# Editing a nanobody against a DinB family protein

The target was a DinB family protein from Cyanophyceae: MLVEHFQMLARYNSLANHKLYQVCSQLSDTERKQNRPAFFKSIHGTLNHILVGDRIWLTRFAGKQIPSTMLDAILYEDYEELWTARRVEDEQIETFVANLTAEFLHGTIEYVNNAGKTCADPVNLLVAHFFNHQTHHRGQIHDMVTQTTISPPSLDMHRLIRP

The starting nanobody, numbered sequentially along its chain: DVQLVESGGGLVQPGGSLRLSCAASGRTLSKYPTGWFRQAPGKAREFVVAITRKGLTEDAVSLEGRFTISRDNAKNTVYLQINSLRPEDTAVYYCASSLLPWTSELRDLDEFDYWGQGTLVTVSS

Modelled complex:
Amino acid sequence: MLVEHFQMLARYNSLANHKLYQVCSQLSDTERKQNRPAFFKSIHGTLNHILVGDRIWLTRFAGKQIPSTMLDAILYEDYEELWTARRVEDEQIETFVANLTAEFLHGTIEYVNNAGKTCADPVNLLVAHFFNHQTHHRGQIHDMVTQTTISPPSLDMHRLIRP
Amino acid sequence: DVQLVESGGGLVQPGGSLRLSCAASGRTLSKYPTGWFRQAPGKAREFVVAITRKGLTEDAVSLEGRFTISRDNAKNTVYLQINSLRPEDTAVYYCASSLLPWTSELRDLDEFDYWGQGTLVTVSS
Repeated sequence: MLVEHFQMLARYNSLANHKLYQVCSQLSDTERKQNRPAFFKSIHGTLNHILVGDRIWLTRFAGKQIPSTMLDAILYEDYEELWTARRVEDEQIETFVANLTAEFLHGTIEYVNNAGKTCADPVNLLVAHFFNHQTHHRGQIHDMVTQTTISPPSLDMHRLIRP
Repeated sequence: DVQLVESGGGLVQPGGSLRLSCAASGRTLSKYPTGWFRQAPGKAREFVVAITRKGLTEDAVSLEGRFTISRDNAKNTVYLQINSLRPEDTAVYYCASSLLPWTSELRDLDEFDYWGQGTLVTVSS
């Protein structure tokens, strides 16, 4: 039901990231880092932002506190290190949803947001936001790839889940 | 109670190799991320290498691939293979296990909740 839906979203997330990183690997390091009219400036910057967001939310879902984090942080300057970290994070996300319970999803978590404000929000909403945030930024990267010589990947959910 | 026990430390020559073991009781190590950390005299504890539940690994880039993690699920044991030992590898080596089956950041020592007592590796100069 809701648990199974999030498990499907985590599977899609892994497949989408693999395909997107594979396409982006065809770009030079200069092209990935090229400053563009984008919120996080570059393909490389946006890829790092997604990973920052994933780590922040997984920490909160574990019931742990986070320090302040710069949302435009570059965690990895090297693309192969970034890709290795992405693969590990996707496995951690799949393991997280494999261990979801209805009890956890129907609960509330308390956390301090990036502005320093204490928030209390429904877990199911935050898990939905978690996957929505990734899809949002993958869309931004997809658009930036269209500005290069490389064709962007197809990221249609039904195509990736049922190839 | 969860208990992690490291073994296999000792005195080695530069260029040598060593295999450390981490035996666990009170939990099945293969269900949780497990890592190796080290602490040199006068330094902070630092990440060496870790393995996820599904067997993906991540190592410290500064260690140039000289450190490899593996596990033997039948023995509930995780290993650290250290090759091409250098004097700067002298440290107490710690095994750690995560409370949850996942971590948000595999290299972060704060993601690990159960720790062994450590085993000393000394590389002579």

All the structures and binding outcomes here were predicted by computation, and none came from an assay.

## Round 1: Tyrosine in place of Ser104

Ser104, in the binder's CDR3, sat against target Arg55, Leu58 and Thr59 and hydrogen bonded to that threonine. The tyrosine variant was built from the starting design, the first parent, and was predicted to be much the weaker binder. It could not be placed reliably on the target, perhaps because a large ring was hard to fit so close to the helix. Serine stayed.

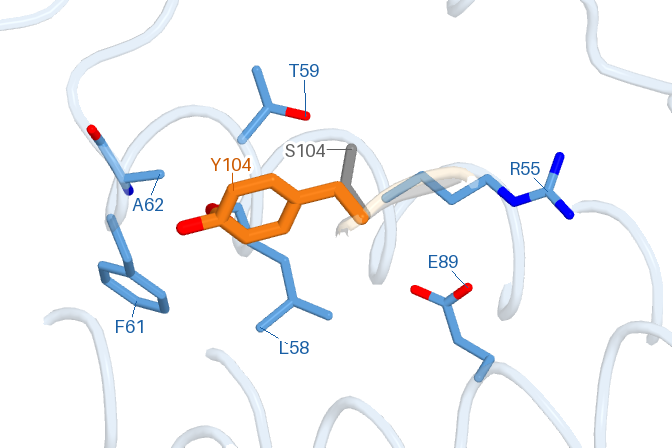
Tyrosine (orange) in place of binder Ser104 (gray), with target residues in blue, including Arg55, Leu58 and Thr59. Here and below, any dashes link polar atoms that lie close in one sampled model; the description keeps to bonds found in a majority of the models.

## Round 2: Histidine in place of Arg107

Arg107 in CDR3 lay against target Tyr76 and hydrogen bonded to it, close to the like charge of target Arg55. With histidine there, the nanobody was expected to bind far less tightly than the parent. No dependable pose emerged, and the edit was dropped. Histidine may have lacked the reach to engage the tyrosine as arginine did.

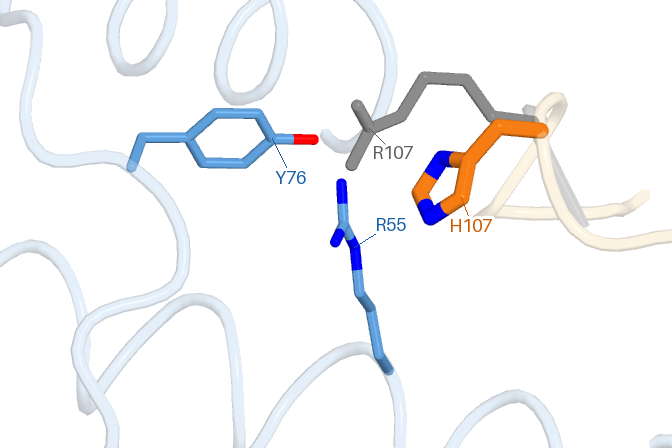
Histidine in place of binder Arg107, laid onto the parent's pose beside target Arg55 and Tyr76.

## Round 3: Valine in place of Thr103

Thr103 in CDR3 made a backbone hydrogen bond to target Gln92. When valine was evaluated there, computed binding was far weaker than the parent's, so threonine stayed. The variant's placement was uncertain. The contacts did not explain the loss, since valine has a similar shape and the same backbone groups.

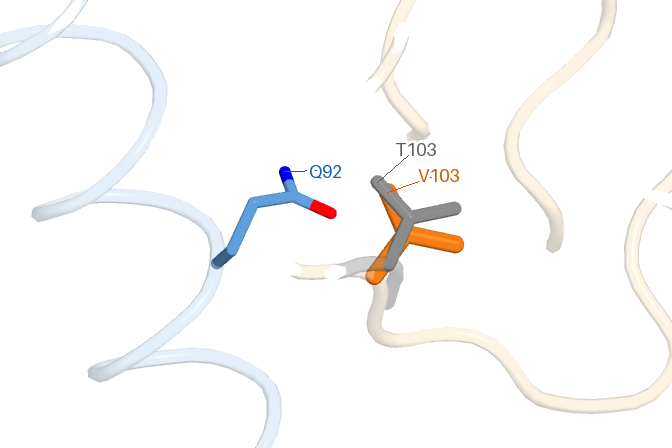
Valine in place of binder Thr103, overlaid on the parent's pose with target Gln92.

## Round 4: Valine in place of Leu100

Leu100 in CDR3 rested on target Ala62. The call for valine was that predicted binding fell sharply, and leucine was kept. The model gave no trustworthy arrangement of the complex. Alanine projects very little from a helix, so the shorter valine may have been unable to reach it.

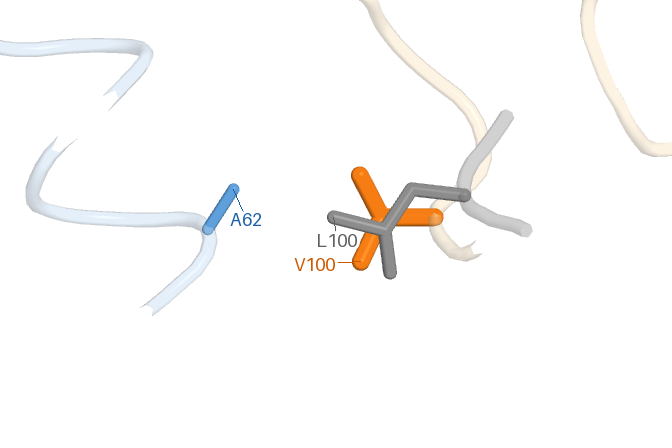
Valine in place of binder Leu100, shown with target Ala62.

## Round 5: Phenylalanine in place of Leu106

Leu106 in CDR3 made a hydrophobic contact with target Val88. Built from the same parent, the phenylalanine variant was modelled as the weaker binder and set aside. Its position on the target remained unclear. Both side chains are nonpolar, which suggested that the trouble lay in the ring's size or flat shape.

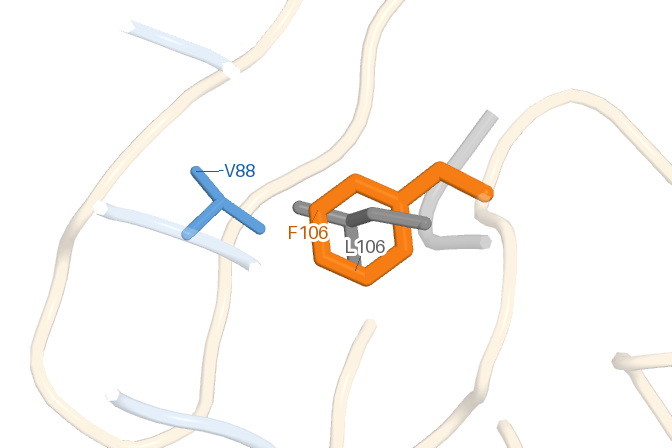
Phenylalanine in place of binder Leu106, shown with target Val88.

## Round 6: Glycine in place of Glu111

Glu111 in CDR3 only grazed target Thr59 and Lys64. The glycine variant was expected to bind far more tightly than the parent, and it became the new parent.

Gly111 kept just a glancing contact with target Lys64, so direct contacts did not account for the gain. Removing the glutamate may have spared a charged group from losing water at the edge of the interface. Glycine also permits unusual backbone angles, which could have let the loop settle more comfortably.

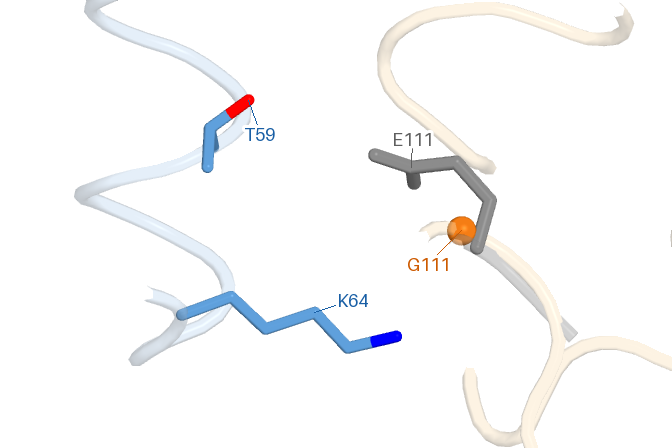
Glycine in place of binder Glu111, shown with target Thr59 and Lys64.

## Round 7: Isoleucine in place of Pro101

Pro101 in CDR3 lightly brushed target Gln92, Thr95 and Asn99. On evaluation, the isoleucine variant was predicted to bind far more weakly than the parent, and it was discarded.

Ile101 did settle against target Thr95 and Asn99, but binder Ser104 lost its contact with target Arg55. Proline restricts the backbone, and its likely role in shaping CDR3 seemed to matter more than the added packing.

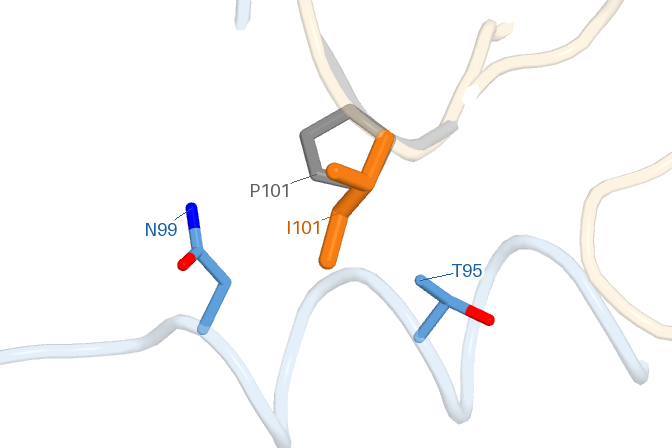
Isoleucine in place of binder Pro101, shown with target Thr95 and Asn99.

## Round 8: Alanine in place of Ser104

The parent's Ser104 still touched target Arg55, Leu58 and Thr59, with a hydrogen bond to the last. For alanine, the call was that predicted binding went up, and the edit was carried forward alongside Gly111.

Ala104 kept the same neighbors without the hydrogen bond. A hydroxyl must give up bonds to water when it is buried, so serine's bond may have brought little net benefit. A plain methyl group probably suited the surface around target Leu58 better.

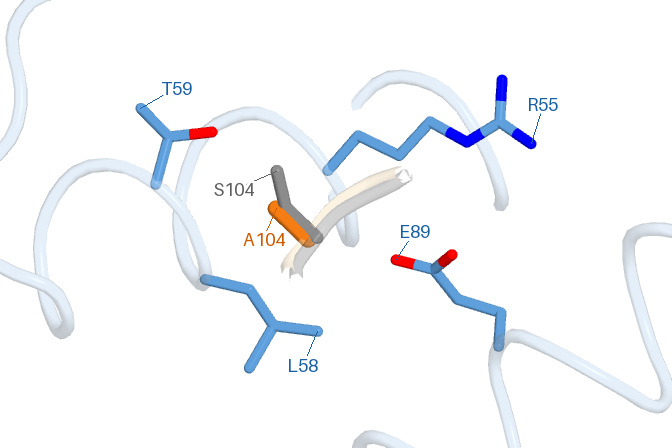
Alanine in place of binder Ser104, shown with target Arg55, Leu58, Thr59 and Glu89.

## Round 9: Leucine in place of Asp110

Asp110 in CDR3 formed a backbone hydrogen bond with target Lys64. The leucine variant, made from the updated parent, was by far the weaker binder in the prediction and was not kept. No reliable complex was obtained. A backbone bond does not itself require aspartate, but the side chain may have supported the loop's shape or complemented the nearby lysine's charge.

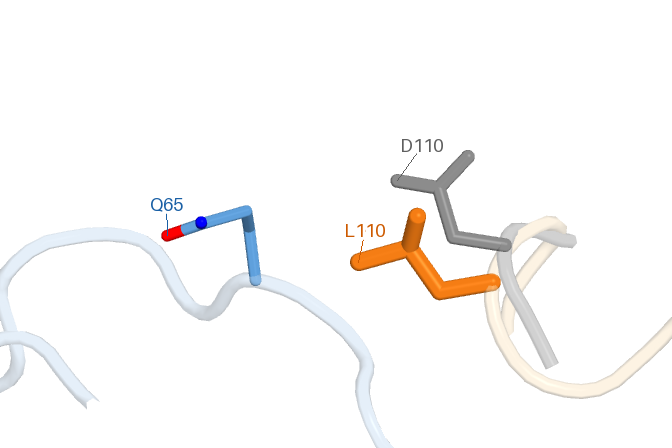
Leucine in place of binder Asp110, laid onto the parent's pose with target Gln65.

## Round 10: Valine in place of Asp110

Binder Asp110, with its backbone bond to target Lys64, was next changed to valine. This variant was expected to hold the target much less tightly than the parent, so aspartate remained.

Val110 found no consistent partner on the target. Binder Arg107 also lost its hydrogen bond to target Tyr76 and moved away from target Arg55. That knock-on effect suggested that Asp110 helped organize this stretch of CDR3 in a way neither hydrophobic replacement could.

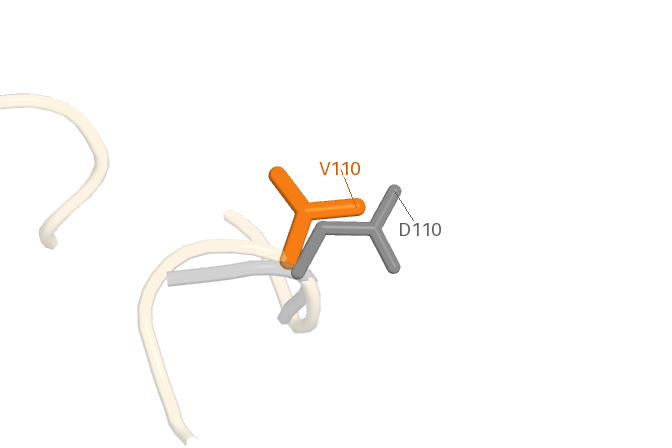
Valine in place of binder Asp110, with the parent laid onto the new pose and no target residue near enough to draw.

## Round 11: Tyrosine in place of Ala104

Binder Ala104 nestled against target Arg55, Leu58 and Thr59. Tyrosine was evaluated in this newer background, and its modelled binding was weaker than the parent's. Alanine stayed.

This time a pose was available, in which Tyr104 touched target Leu58 and Thr59 but no longer Arg55. Tyrosine had now lost to both serine and alanine, consistent with a site best filled by a small residue.

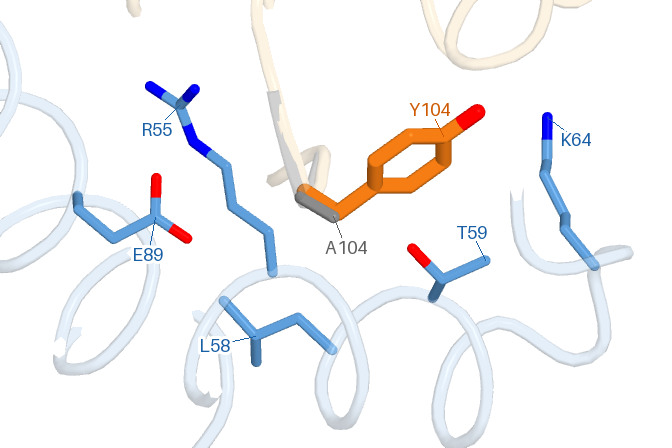
Tyrosine in place of binder Ala104, shown with target Arg55, Leu58, Thr59, Lys64 and Glu89.

## Round 12: Isoleucine in place of Leu56

In the parent, Leu56 of CDR2 lay across target Arg87, Val88 and Glu91. The call for isoleucine was a steep drop in predicted binding, and the edit was rejected.

Ile56 reached only target Glu91. Binder Thr52 stopped packing against that glutamate, binder Lys54 lost its backbone hydrogen bond to it, and binder Glu58 lost a hydrogen bond to target Tyr76. Moving the side chain's branch closer to the backbone apparently disturbed how CDR2 sat.

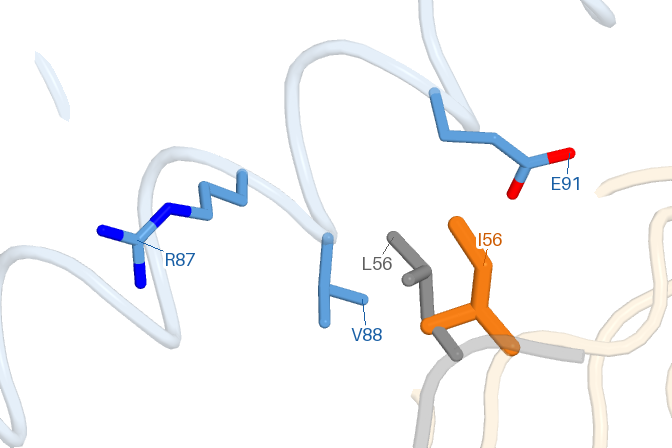
Isoleucine in place of binder Leu56, shown with target Arg87, Val88 and Glu91.

## Round 13: Aspartate in place of Glu105

Glu105 in CDR3 leaned on target Arg55 and formed a salt bridge with it. The aspartate variant was built from the parent and came out as the stronger predicted binder. It became the parent, now carrying Ala104, Asp105 and Gly111.

Asp105 preserved both the packing and the salt bridge, while binder Glu58 gained packing against target Tyr76. The shorter acid may have held the charge pair with less flexibility to lose, or allowed a closer approach.

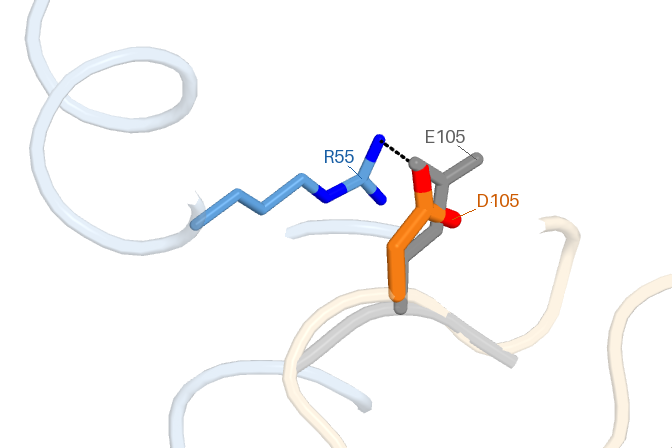
Aspartate in place of binder Glu105, shown with target Arg55.

## Round 14: Methionine in place of Arg107

Binder Arg107 still lay near target Arg55, touching target Tyr76 and hydrogen bonding to it. With methionine, long but uncharged, the nanobody was expected to bind far less tightly than the parent. Arginine was retained.

Met107 touched target Tyr76 without the hydrogen bond, and binder Glu58 lost its packing on that ring. Arginine's polar end seemed to be worth more than any relief from charge repulsion.

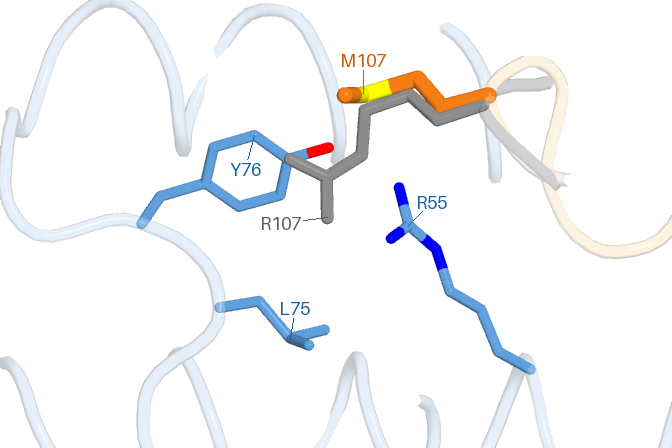
Methionine in place of binder Arg107, shown with target Arg55, Leu75 and Tyr76.

## Round 15: Valine in place of Thr103

Binder Thr103 had kept its backbone hydrogen bond to target Gln92. Evaluated on the current parent, valine gave about the same computed binding, and the parent was left unchanged.

Val103 maintained the backbone bond, and binder Pro101 gained packing against target Thr95. The same edit had been very costly in round 3. The intervening edits may have made the loop more tolerant, though none could be credited individually.

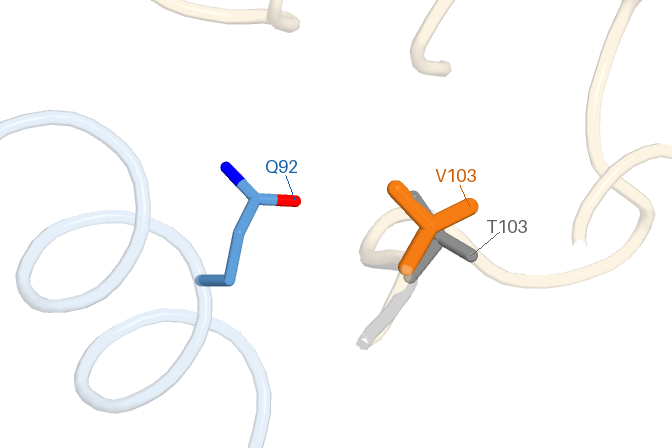
Valine in place of binder Thr103, shown with target Gln92.

## Round 16: Isoleucine in place of Thr52

Thr52 in CDR2 touched target Val88 and Glu91 and hydrogen bonded to the glutamate. Here the call for isoleucine was that predicted binding went far down, so threonine stayed.

Ile52 contacted target Glu91 and Gln92 with no hydrogen bond, and binder Leu56 came off target Arg87 and Val88. Binder Lys54 traded its backbone bond to target Glu91 for a salt bridge. Binder Asp59 gained a salt bridge to target Arg87 but also approached the like charge of target Glu91. The larger, nonpolar residue probably shifted CDR2, at a cost the new charge pairs could not repay.

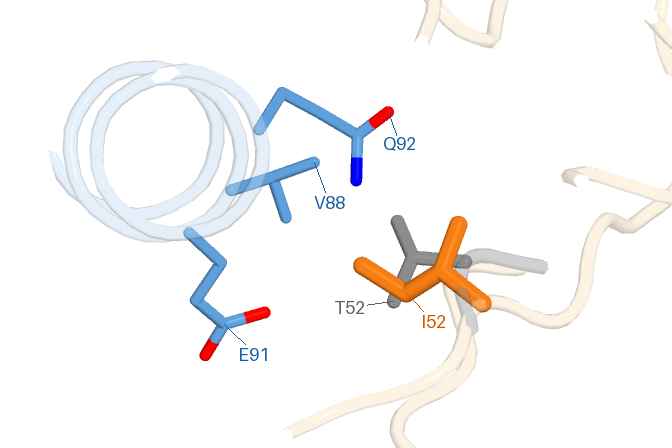
Isoleucine in place of binder Thr52, shown with target Val88, Glu91 and Gln92.

## Round 17: Aspartate in place of Arg107

This edit reversed the charge of binder Arg107, the partner of target Tyr76 and neighbor of target Arg55. Built from the parent, the aspartate variant was predicted to be much the weaker binder and was dropped.

Asp107 made no lasting contact with the target, and binder Glu58 again lost its packing on target Tyr76. Aspartate was probably too short to engage the tyrosine or benefit from the target's arginine.

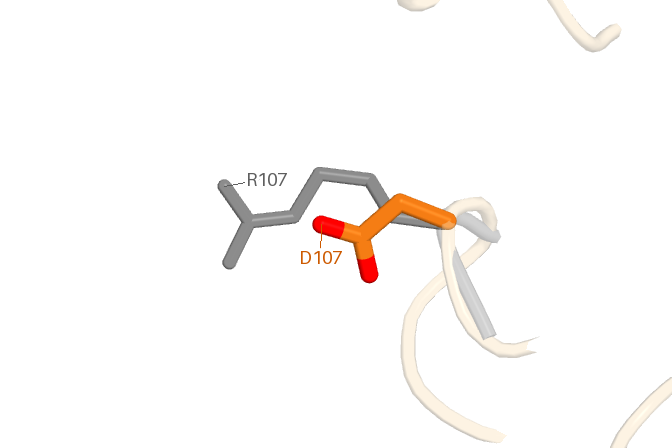
Aspartate in place of binder Arg107, with the parent laid onto the new pose and no target residue close enough to show.

## The final design and what the target wants

The best design came from round 13, with alanine in place of Ser104, aspartate in place of Glu105 and glycine in place of Glu111. It was predicted to bind far better than the starting nanobody, and its interface was modelled with confidence.

Final sequence: DVQLVESGGGLVQPGGSLRLSCAASGRTLSKYPTGWFRQAPGKAREFVVAITRKGLTEDAVSLEGRFTISRDNAKNTVYLQINSLRPEDTAVYYCASSLLPWTADLRDLDGFDYWGQGTLVTVSS

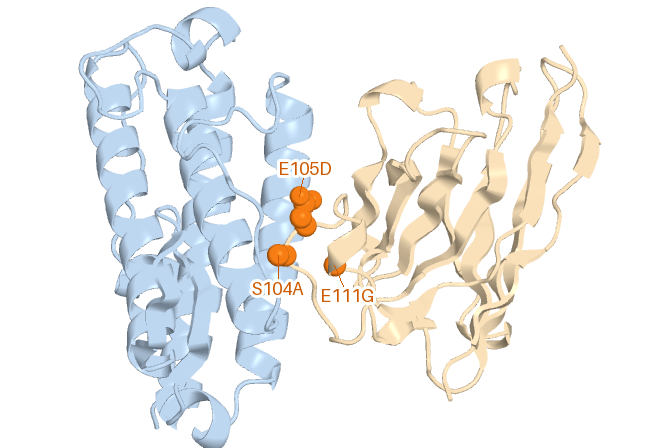
The whole final complex, with the target pale blue, the binder pale orange and the edited positions 104, 105 and 111 as orange spheres.

In the binder's CDR3, the predictions favored a small nonpolar residue at 104 against target Arg55, Leu58 and Thr59, and a short acid at 105 paired with target Arg55. They preferred leucines at binder 100 and 106 for target Ala62 and Val88, and arginine at binder 107 for its packing and hydrogen bond with target Tyr76. Binder Pro101, Asp110 and Gly111 were favored too, possibly for loop shape, while position 103 accepted valine only in the later background.

In CDR2, they favored a small hydrogen bonding side chain at 52 and leucine at 56, facing the target helix around Val88 and Glu91. Binder Trp102 spread across target Leu58, Phe61, Ala62, Gln92, Thr95 and Phe96, and binder Asp113 formed a salt bridge with target Lys64. Neither was edited, so their importance was inferred from the structure alone.

The predictions argued against aromatic bulk at binder 104 and 106, isoleucine at 52, 56 or 101, hydrophobic residues at 110, and removing Arg107 merely because it sat near a like charge. Every predicted gain came from making a CDR3 side chain smaller while preserving the main contacts around it.